Reshaping a minibinder against a pyridoxamine 5'-phosphate oxidase domain

The surface this binder covers is a largely hydrophobic helical stretch of its target, together with neighbouring strands and loops that carry several arginines. The target is a pyridoxamine 5'-phosphate oxidase N-terminal domain-containing protein from Cnuibacter physcomitrellae, and the binder is a helical protein of 77 residues.

Target sequence: MRARTFEELGRERYVALTTYRRSGVAVTTPVWIVADGDDLLVVTGAQTGKAKRIRHTPRVTLRGSTVRGRVNERMDSTEGHAEIVTDEAGMAAAERAFREKYGWQFAASAVVENALVRDEAAGRILLRIRPA

Starting binder: EEEFIEAIARVVRDNRDEVRAFAIKVADNPDSPEAKKELVKLFSRLSGGDDSLSEEKLLEKASEIVHLLVAIFYSSQ

In silico complex, binder last:
């Protein structure tokens, strides 16, 4: 099976996003994802491991995923380059795109996550993933 | 819609461990009839009589709520 394009990955309900420790050890987590032109967008917590790892190692790999992030070992991965984007306009545009794709579930996720997190400084960040 | 979302958030906040255990339990088959029934039973019990979380409303949105909870607790962002 061939690796999925960014466009195909952007249509998936969940994508398994792999980020890397400085040592090179892979860490894979499922994420919600949207396409934005030739790029992909992910919104994640600012204090997550994936956010920390991307700051020093921007290379990522992507596969289609189940909700648990399980992948078929025969499924080819797609490489990308992630950057953290913090500008207000970019975040607002991303939130609109996520709201369009996931509907009230995206709005609810923000409210529920805020209810579980006591430190508002943790917040959310936008990842922009470009083709490698 | 906002009242419904806030009621869900309150239940999750106040009962985090039980809701997390449910999400993990159903993550392999989130669309199953069993997952939907268990969601309605759990949230009806935990709601404390909140009109926004009536059994009728929970049944209507069950699949969406199950997927929301699994996304929050199992896939952790």
């Amino acid at each position: 099976m061939r690796a999925r394009t960014f466009e195909e990955l952007g249509r998936e309900r969940y994508v398994a996003l792999t980020t890397y420790r400085r040592s090179g050890v892979a860490v894979t987590t499922p994420v919600w994802i949207v396409a934005d032109g030739d790029d992909l967008l992910v919104v994640t917590g600012a204090q997550t491991g994936k956010a920390k790892r991307i700051r020093h190692t921007p290379r990522v790999t992507l596969r289609g995923s189940t909700v648990r992030g399980r992948v078929n070992e025969r499924m080819d991965s797609t490489e990308g380059h992630a950057e953290i984007v913090t500008d207000e306009a970019g975040m607002a545009a991303a939130e609109r795109a996520f709201r369009e794709k996931y509907g009230w579930q995206f709005a609810a996720s923000a409210v529920v996550e805020n209810a579980l997190v006591r430190d508002e400084a943790a917040g959310r960040i936008l990842l922009r993933i470009r083709p490698a | 819609e906002e009242e419904f979302i806030e009621a869900i958030a309150r239940v999750v906040r106040d009962n985090r461990d039980e809701v997390r255990a449910f999400a993990i339990k159903v993550a392999d088959n989130p669309d199953s009839p069993e997952a939907k029934k268990e969601l309605v039973k759990l949230f009806s019990r935990l709601s404390g009589g909140d009109d926004s979380l009536s059994e009728e409303k929970l049944l209507e949105k069950a699949s969406e709520i199950v997927h929301l909870l699994v996304a929050i607790f199992y896939s952790s962002q």

Every structure and outcome here comes from computer prediction, and none is measured. Each candidate carries one or more swaps in the binder and is compared with the template, meaning the best design so far. At the outset, the binder's first and fourth helices lie against the target stretch from W104 to L116.

True or false: R13I, A27Q and E64M together strengthen predicted binding.

Prediction: False; binding gets far weaker. In the template, R13 on helix 1 rests against target A115, A27 on helix 2 grazes target V67 and R68, and E64 on helix 4 hydrogen-bonds to target W104 and Q105. The candidate has no reliable docked structure, so we cannot trace the damage to any one swap.

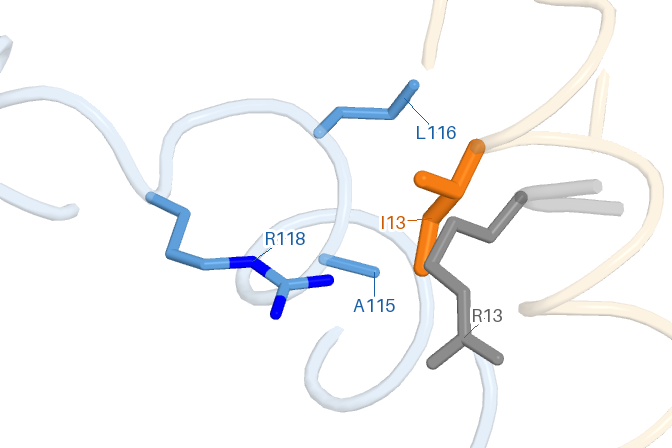
R13I near target A115, L116 and R118, with the old side chain gray, the new one orange and target residues blue. In every panel, a dashed line is a polar contact in that particular model; the discussion ignores those that don't recur across predictions.

Is the combination A27R, D28E and E64L neutral for modelled binding?

Prediction: No, it is detrimental. Binder D28, in a loop, forms a salt bridge with target R70, while A27R introduces positive charge beside target R68. Repulsion is conceivable, as is a cost from losing E64's side-chain hydrogen bond, but the placement is too uncertain to tell.

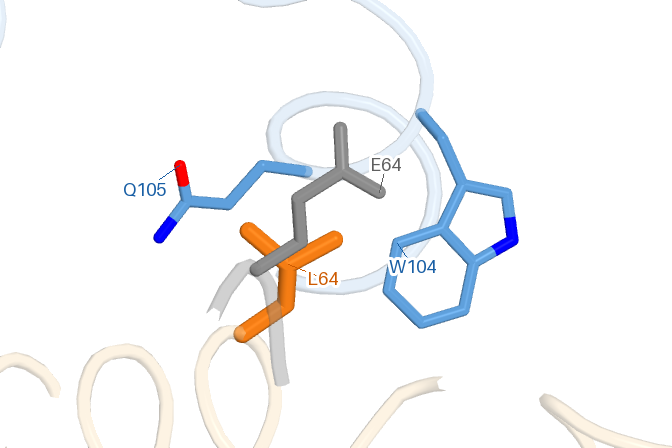
E64L beside target W104 and Q105.

Would you expect V12S to loosen the binder's hold?

Prediction: No, it tightens it greatly. Valine at this helix 1 position touches target V112 and L116, whereas serine keeps only L116. Meanwhile binder I8 reaches target V112 and binder R16 gains a hydrogen bond to the backbone of target A115, although binder A9 loses its contacts. The smaller side chain may let the helix settle differently. V12S joins the template.

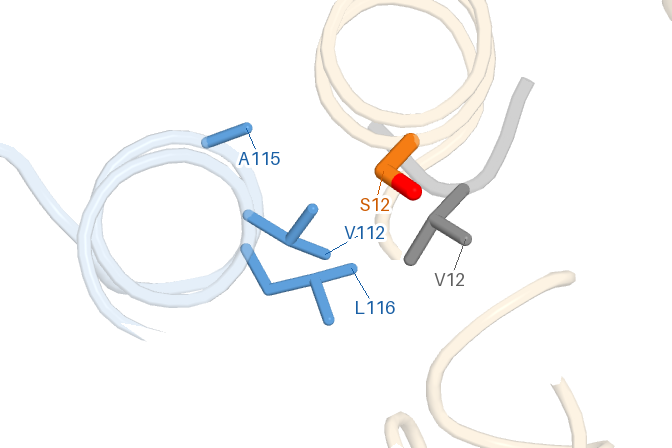
V12S among target V112, A115 and L116.

Does R16Y show enhanced predicted affinity over the template?

Prediction: No, it is sharply diminished. At this helix 2 position, tyrosine still lies against target L116 but loses arginine's hydrogen bond to the A115 backbone. Arginine's flexible, positive side chain plausibly suits the exposed carbonyls at the end of the target helix better than a rigid ring does.

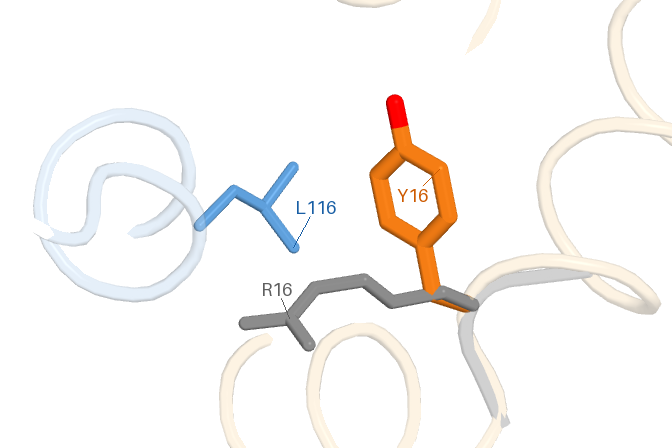
R16Y beside target L116, with the old binder overlaid on the new pose.

Is a candidate with R13S, H67I and Q77W predicted to bind worse than the template?

Prediction: Yes, much worse. The swaps shorten the side chain resting on target A115, remove the helix 4 histidine that hydrogen-bonds to target Y14, and add bulk at the binder's tail near target T29 and K50. No trustworthy arrangement emerges, leaving the cause open.

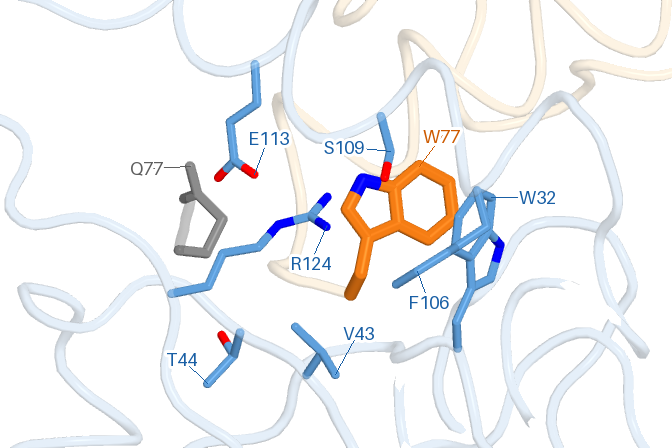
Q77W, overlaid on the earlier design's pose, near target W32, F106 and E113.

Is the set I8V, R16Q and D28E expected to be affinity-enhancing or affinity-reducing?

Prediction: Reducing. On helix 1, the shorter V8 loses target W104 and only brushes V112. Binder E28 gives up a backbone hydrogen bond to target R68. Binder Q16 still hydrogen-bonds to the target backbone, though without arginine's charge. Any of these could contribute.

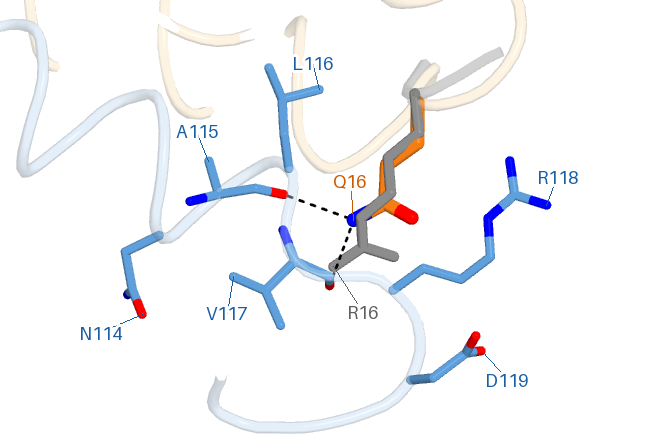
R16Q beside the target segment from N114 to D119.

True or false: D31G strengthens predicted binding.

Prediction: True, and by a large margin. This loop aspartate only skims target V67, and glycine makes no lasting contact. Elsewhere, binder I5 gains target A107 and binder A9 regains V111 and V112, while some other contacts lapse. Glycine may let the loop adopt a more favorable shape, though the contacts do not establish this. D31G is carried forward.

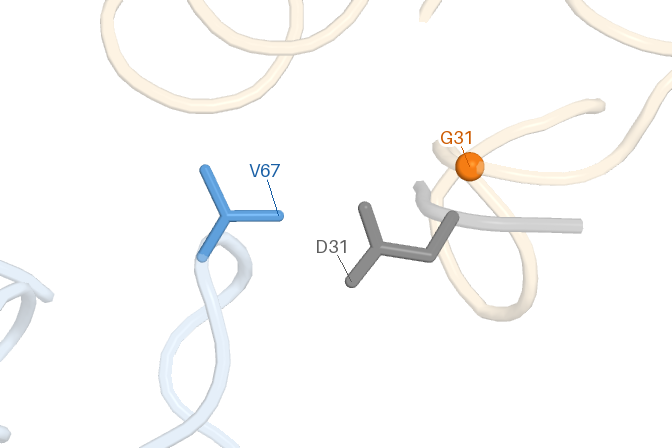
D31G near target V67.

Is L59E neutral as far as modelled binding goes?

Prediction: No, it is detrimental. Neither leucine nor glutamate at this helix 4 position keeps in touch with the target, so the interface offers no explanation. Perhaps the leucine supports the binder's own fold.

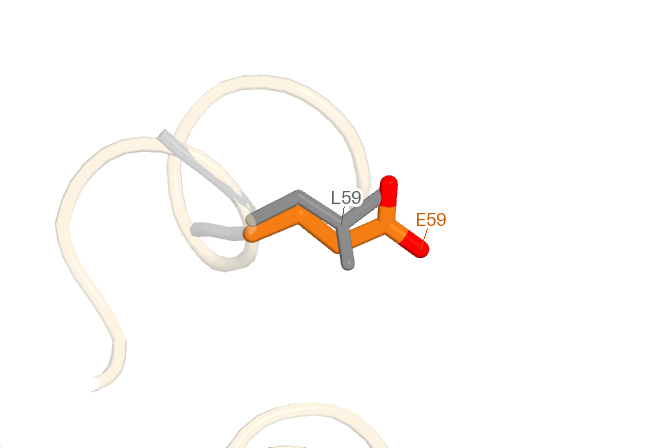
L59E, with no target residue close enough to be drawn.

Would you expect F4M, A71L and S76N together to loosen the hold?

Prediction: No, they tighten it. On helix 4, L71 reaches target Y14, P30 and W32, filling space that alanine hardly enters. Binder N76 keeps serine's contact with target V117 and adds hydrogen bonds to E113 and R118. On helix 1, M4 has less contact with target W104 than phenylalanine does. The helix 4 gains look helpful, but the credit belongs to the group, and all three enter the template.

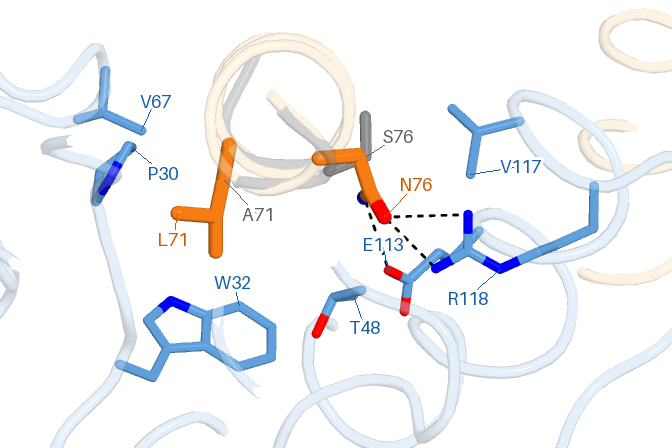
A71L and S76N with target P30, W32, E113, V117 and R118.

Does a candidate with R13P, K61M and I72K show enhanced predicted affinity?

Prediction: No, it is greatly diminished. On helix 4, K72 forms a salt bridge with target E113 but gives up isoleucine's contact with L116, and M61 loses target W104. Binder P13 still touches target A115, yet proline tends to disrupt helices, and several helix 1 contacts vanish. A new salt bridge is no guarantee of a better design.

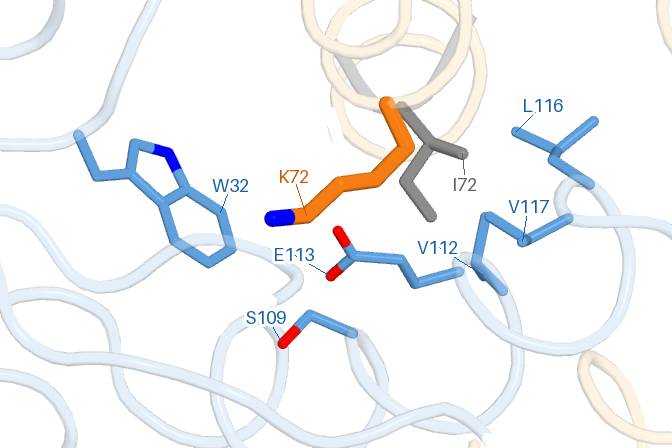
I72K among target V112, E113 and L116.

Is I72H predicted to bind worse than the template?

Prediction: Yes, it is worse. Histidine retains target E113 and L116 but loses V112. Binder R16 also loses its salt bridge with target D119 and some backbone hydrogen bonds. A branched aliphatic side chain seems to fit this hydrophobic patch better than a polar ring.

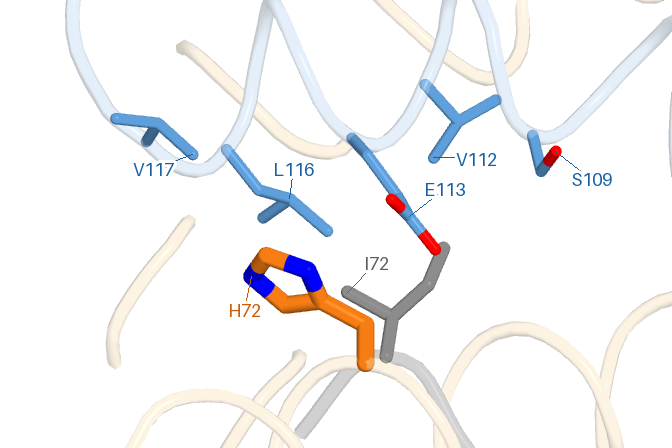
I72H beside target V112, E113 and L116.

Are A9L, R16K and L68W together expected to enhance or reduce affinity?

Prediction: They reduce it substantially. Both L9 on helix 1 and W68 on helix 4 touch more of the target helix, but binder I8 loses target W104 and V112. Binder K16 keeps a positive charge yet loses arginine's hydrogen bonds and the salt bridge to target D119. Crowding, the loss of arginine, or both could be responsible.

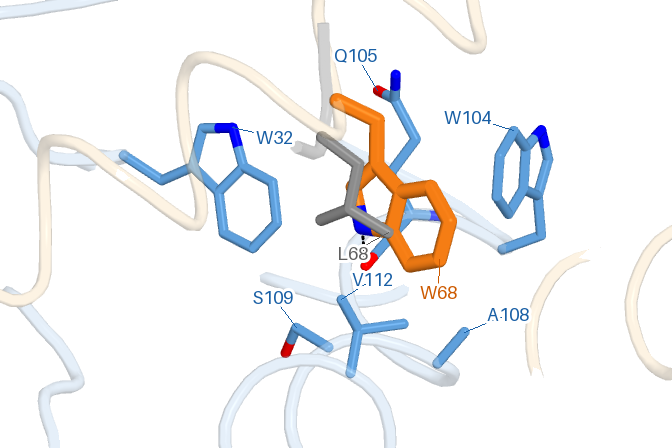
L68W among target W32, W104, Q105, A108 and V112.

True or false: R13Y, D28E and I72F together strengthen predicted binding.

Prediction: False; binding gets weaker. Binder Y13 adds contact with target R118, and E28 preserves the salt bridges to target R68 and R70. Binder F72 trades target V112 for V117, while R16 loses its bridge to target D119. This resembles I72H and hints that rings fit poorly here, although the other swaps cloud the comparison.

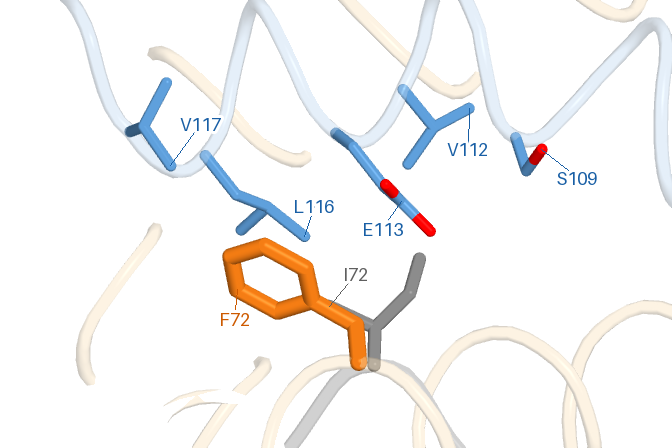
I72F near target V112, E113, L116 and V117.

Is S75E neutral for modelled binding?

Prediction: Yes, about neutral. Near the end of helix 4, serine hydrogen-bonds to target K50 and the backbone of target P30. Glutamate instead makes a salt bridge with K50 and a hydrogen bond to target T44. One polar arrangement apparently substitutes for another, and the template keeps S75.

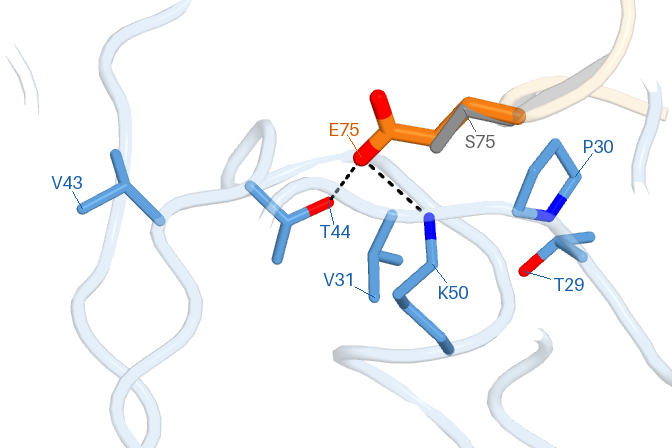
S75E near target P30, T44 and K50.

Would you expect N76K to loosen the hold?

Prediction: Yes, it loosens. Lysine still touches target V117 but loses the hydrogen bonds to E113 and R118. Asparagine can both donate and accept hydrogen bonds, which probably suits a site between opposite charges, whereas lysine only donates and may be repelled by R118.

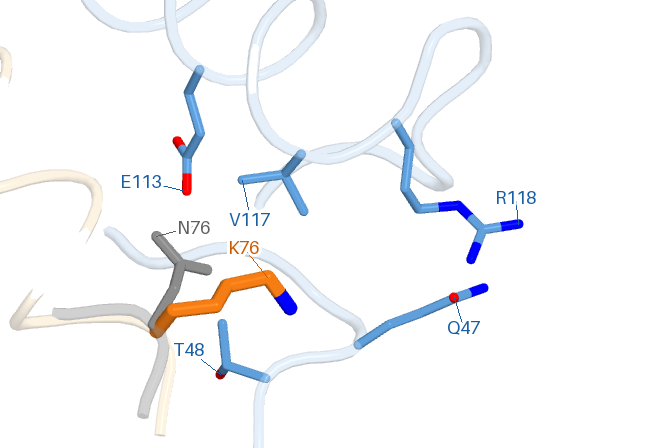
N76K beside target E113, V117 and R118.

Does E64R show enhanced predicted affinity over the template?

Prediction: No, it is comparable. Despite the reversed charge, arginine lies against target W104 and Q105 and keeps the backbone hydrogen bond to Q105, just as glutamate does. Charge seems to matter little here in this template, and E64 stays.

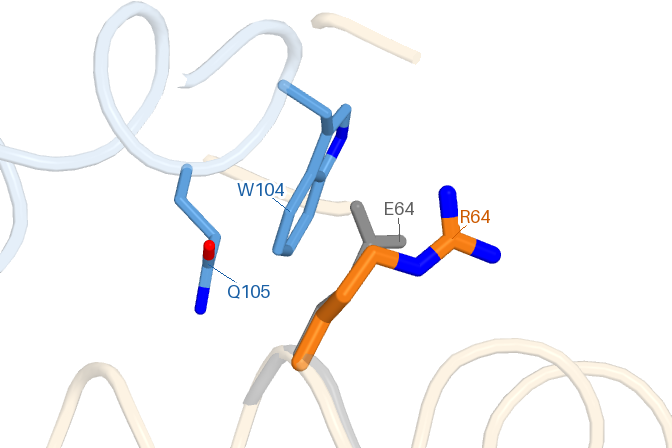
E64R next to target W104 and Q105.

Is a candidate with E1I, S12D and R16W predicted to bind worse?

Prediction: Yes, far worse. At the binder's first position, I1 gains firmer contact with target W104. However, binder D12 leaves target L116, and W16 forfeits arginine's backbone hydrogen bonds and the salt bridge to target D119. Charge beside a hydrophobic patch and the loss of that network are both plausible costs.

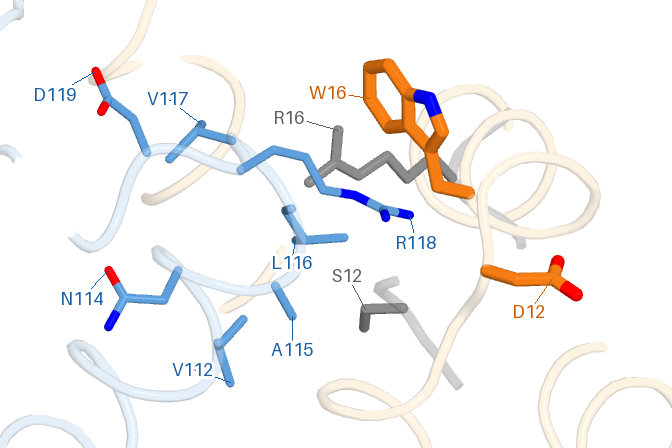
R16W and S12D near target V112, A115, L116, R118 and D119.

Is I8A expected to be affinity-enhancing or affinity-reducing?

Prediction: Reducing. Binder I8 spans target W104 and V112, and alanine maintains contact with neither. This position appears to need hydrophobic reach, consistent with the earlier candidate containing I8V.

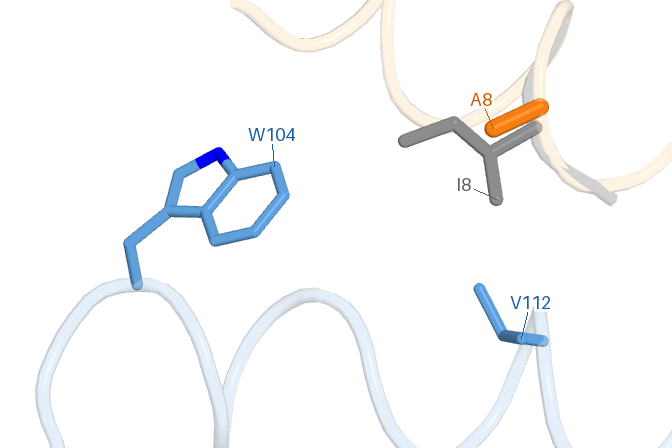
I8A facing target W104 and V112.

True or false: S12Q strengthens predicted binding.

Prediction: False; binding gets weaker. Glutamine touches target L116 as serine does, but binder R13 loses target A115, and binder R16 loses its contact with L116 and its hydrogen bond to the R118 backbone. Since valine also fares worse than serine, small size seems to matter more here than polarity alone.

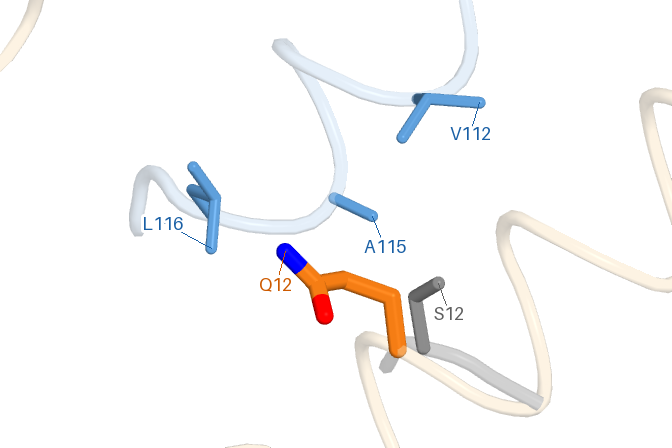
S12Q beside target V112, A115 and L116.

The best design overall carries F4M, V12S, D31G, A71L and S76N. It is predicted to bind far better than the starting binder, with a confidently modelled interface.

Final binder: EEEMIEAIARVSRDNRDEVRAFAIKVADNPGSPEAKKELVKLFSRLSGGDDSLSEEKLLEKASEIVHLLVLIFYSNQ

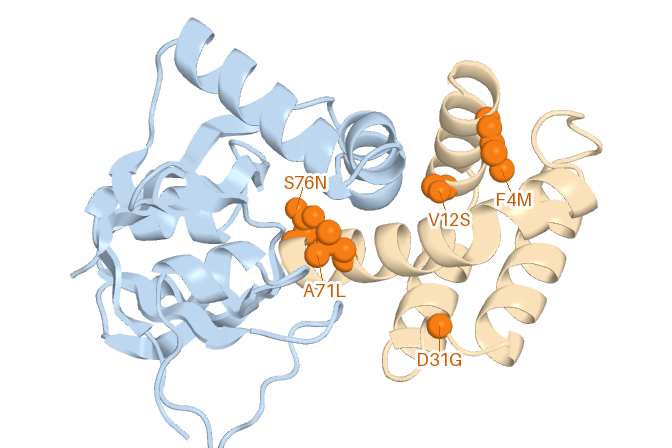
The final complex, with the target pale blue, the binder pale orange and side chains that differ from the start as orange spheres.

What does this target want from a binder? The predictions favor aliphatic side chains along its hydrophobic stretch from W104 to L116, supplied by binder I5, I8, L68 and I72, with a small serine at binder position 12. Binder L71 covers target Y14, P30 and W32, though its benefit is seen only in combination.

Around that core, they favor arginine at binder position 16 to engage the backbone at the end of the target helix and D119, and asparagine at 76 between target E113 and R118. Binder D28 pairs with target R68 and R70. Away from direct contact, glycine is preferred to aspartate at binder position 31, and leucine to glutamate at 59, while positions 64 and 75 each tolerate the charged substitute tried alone. The predictions argue against shrinking I8, enlarging S12, replacing R16, putting a ring at 72 or placing lysine at 76.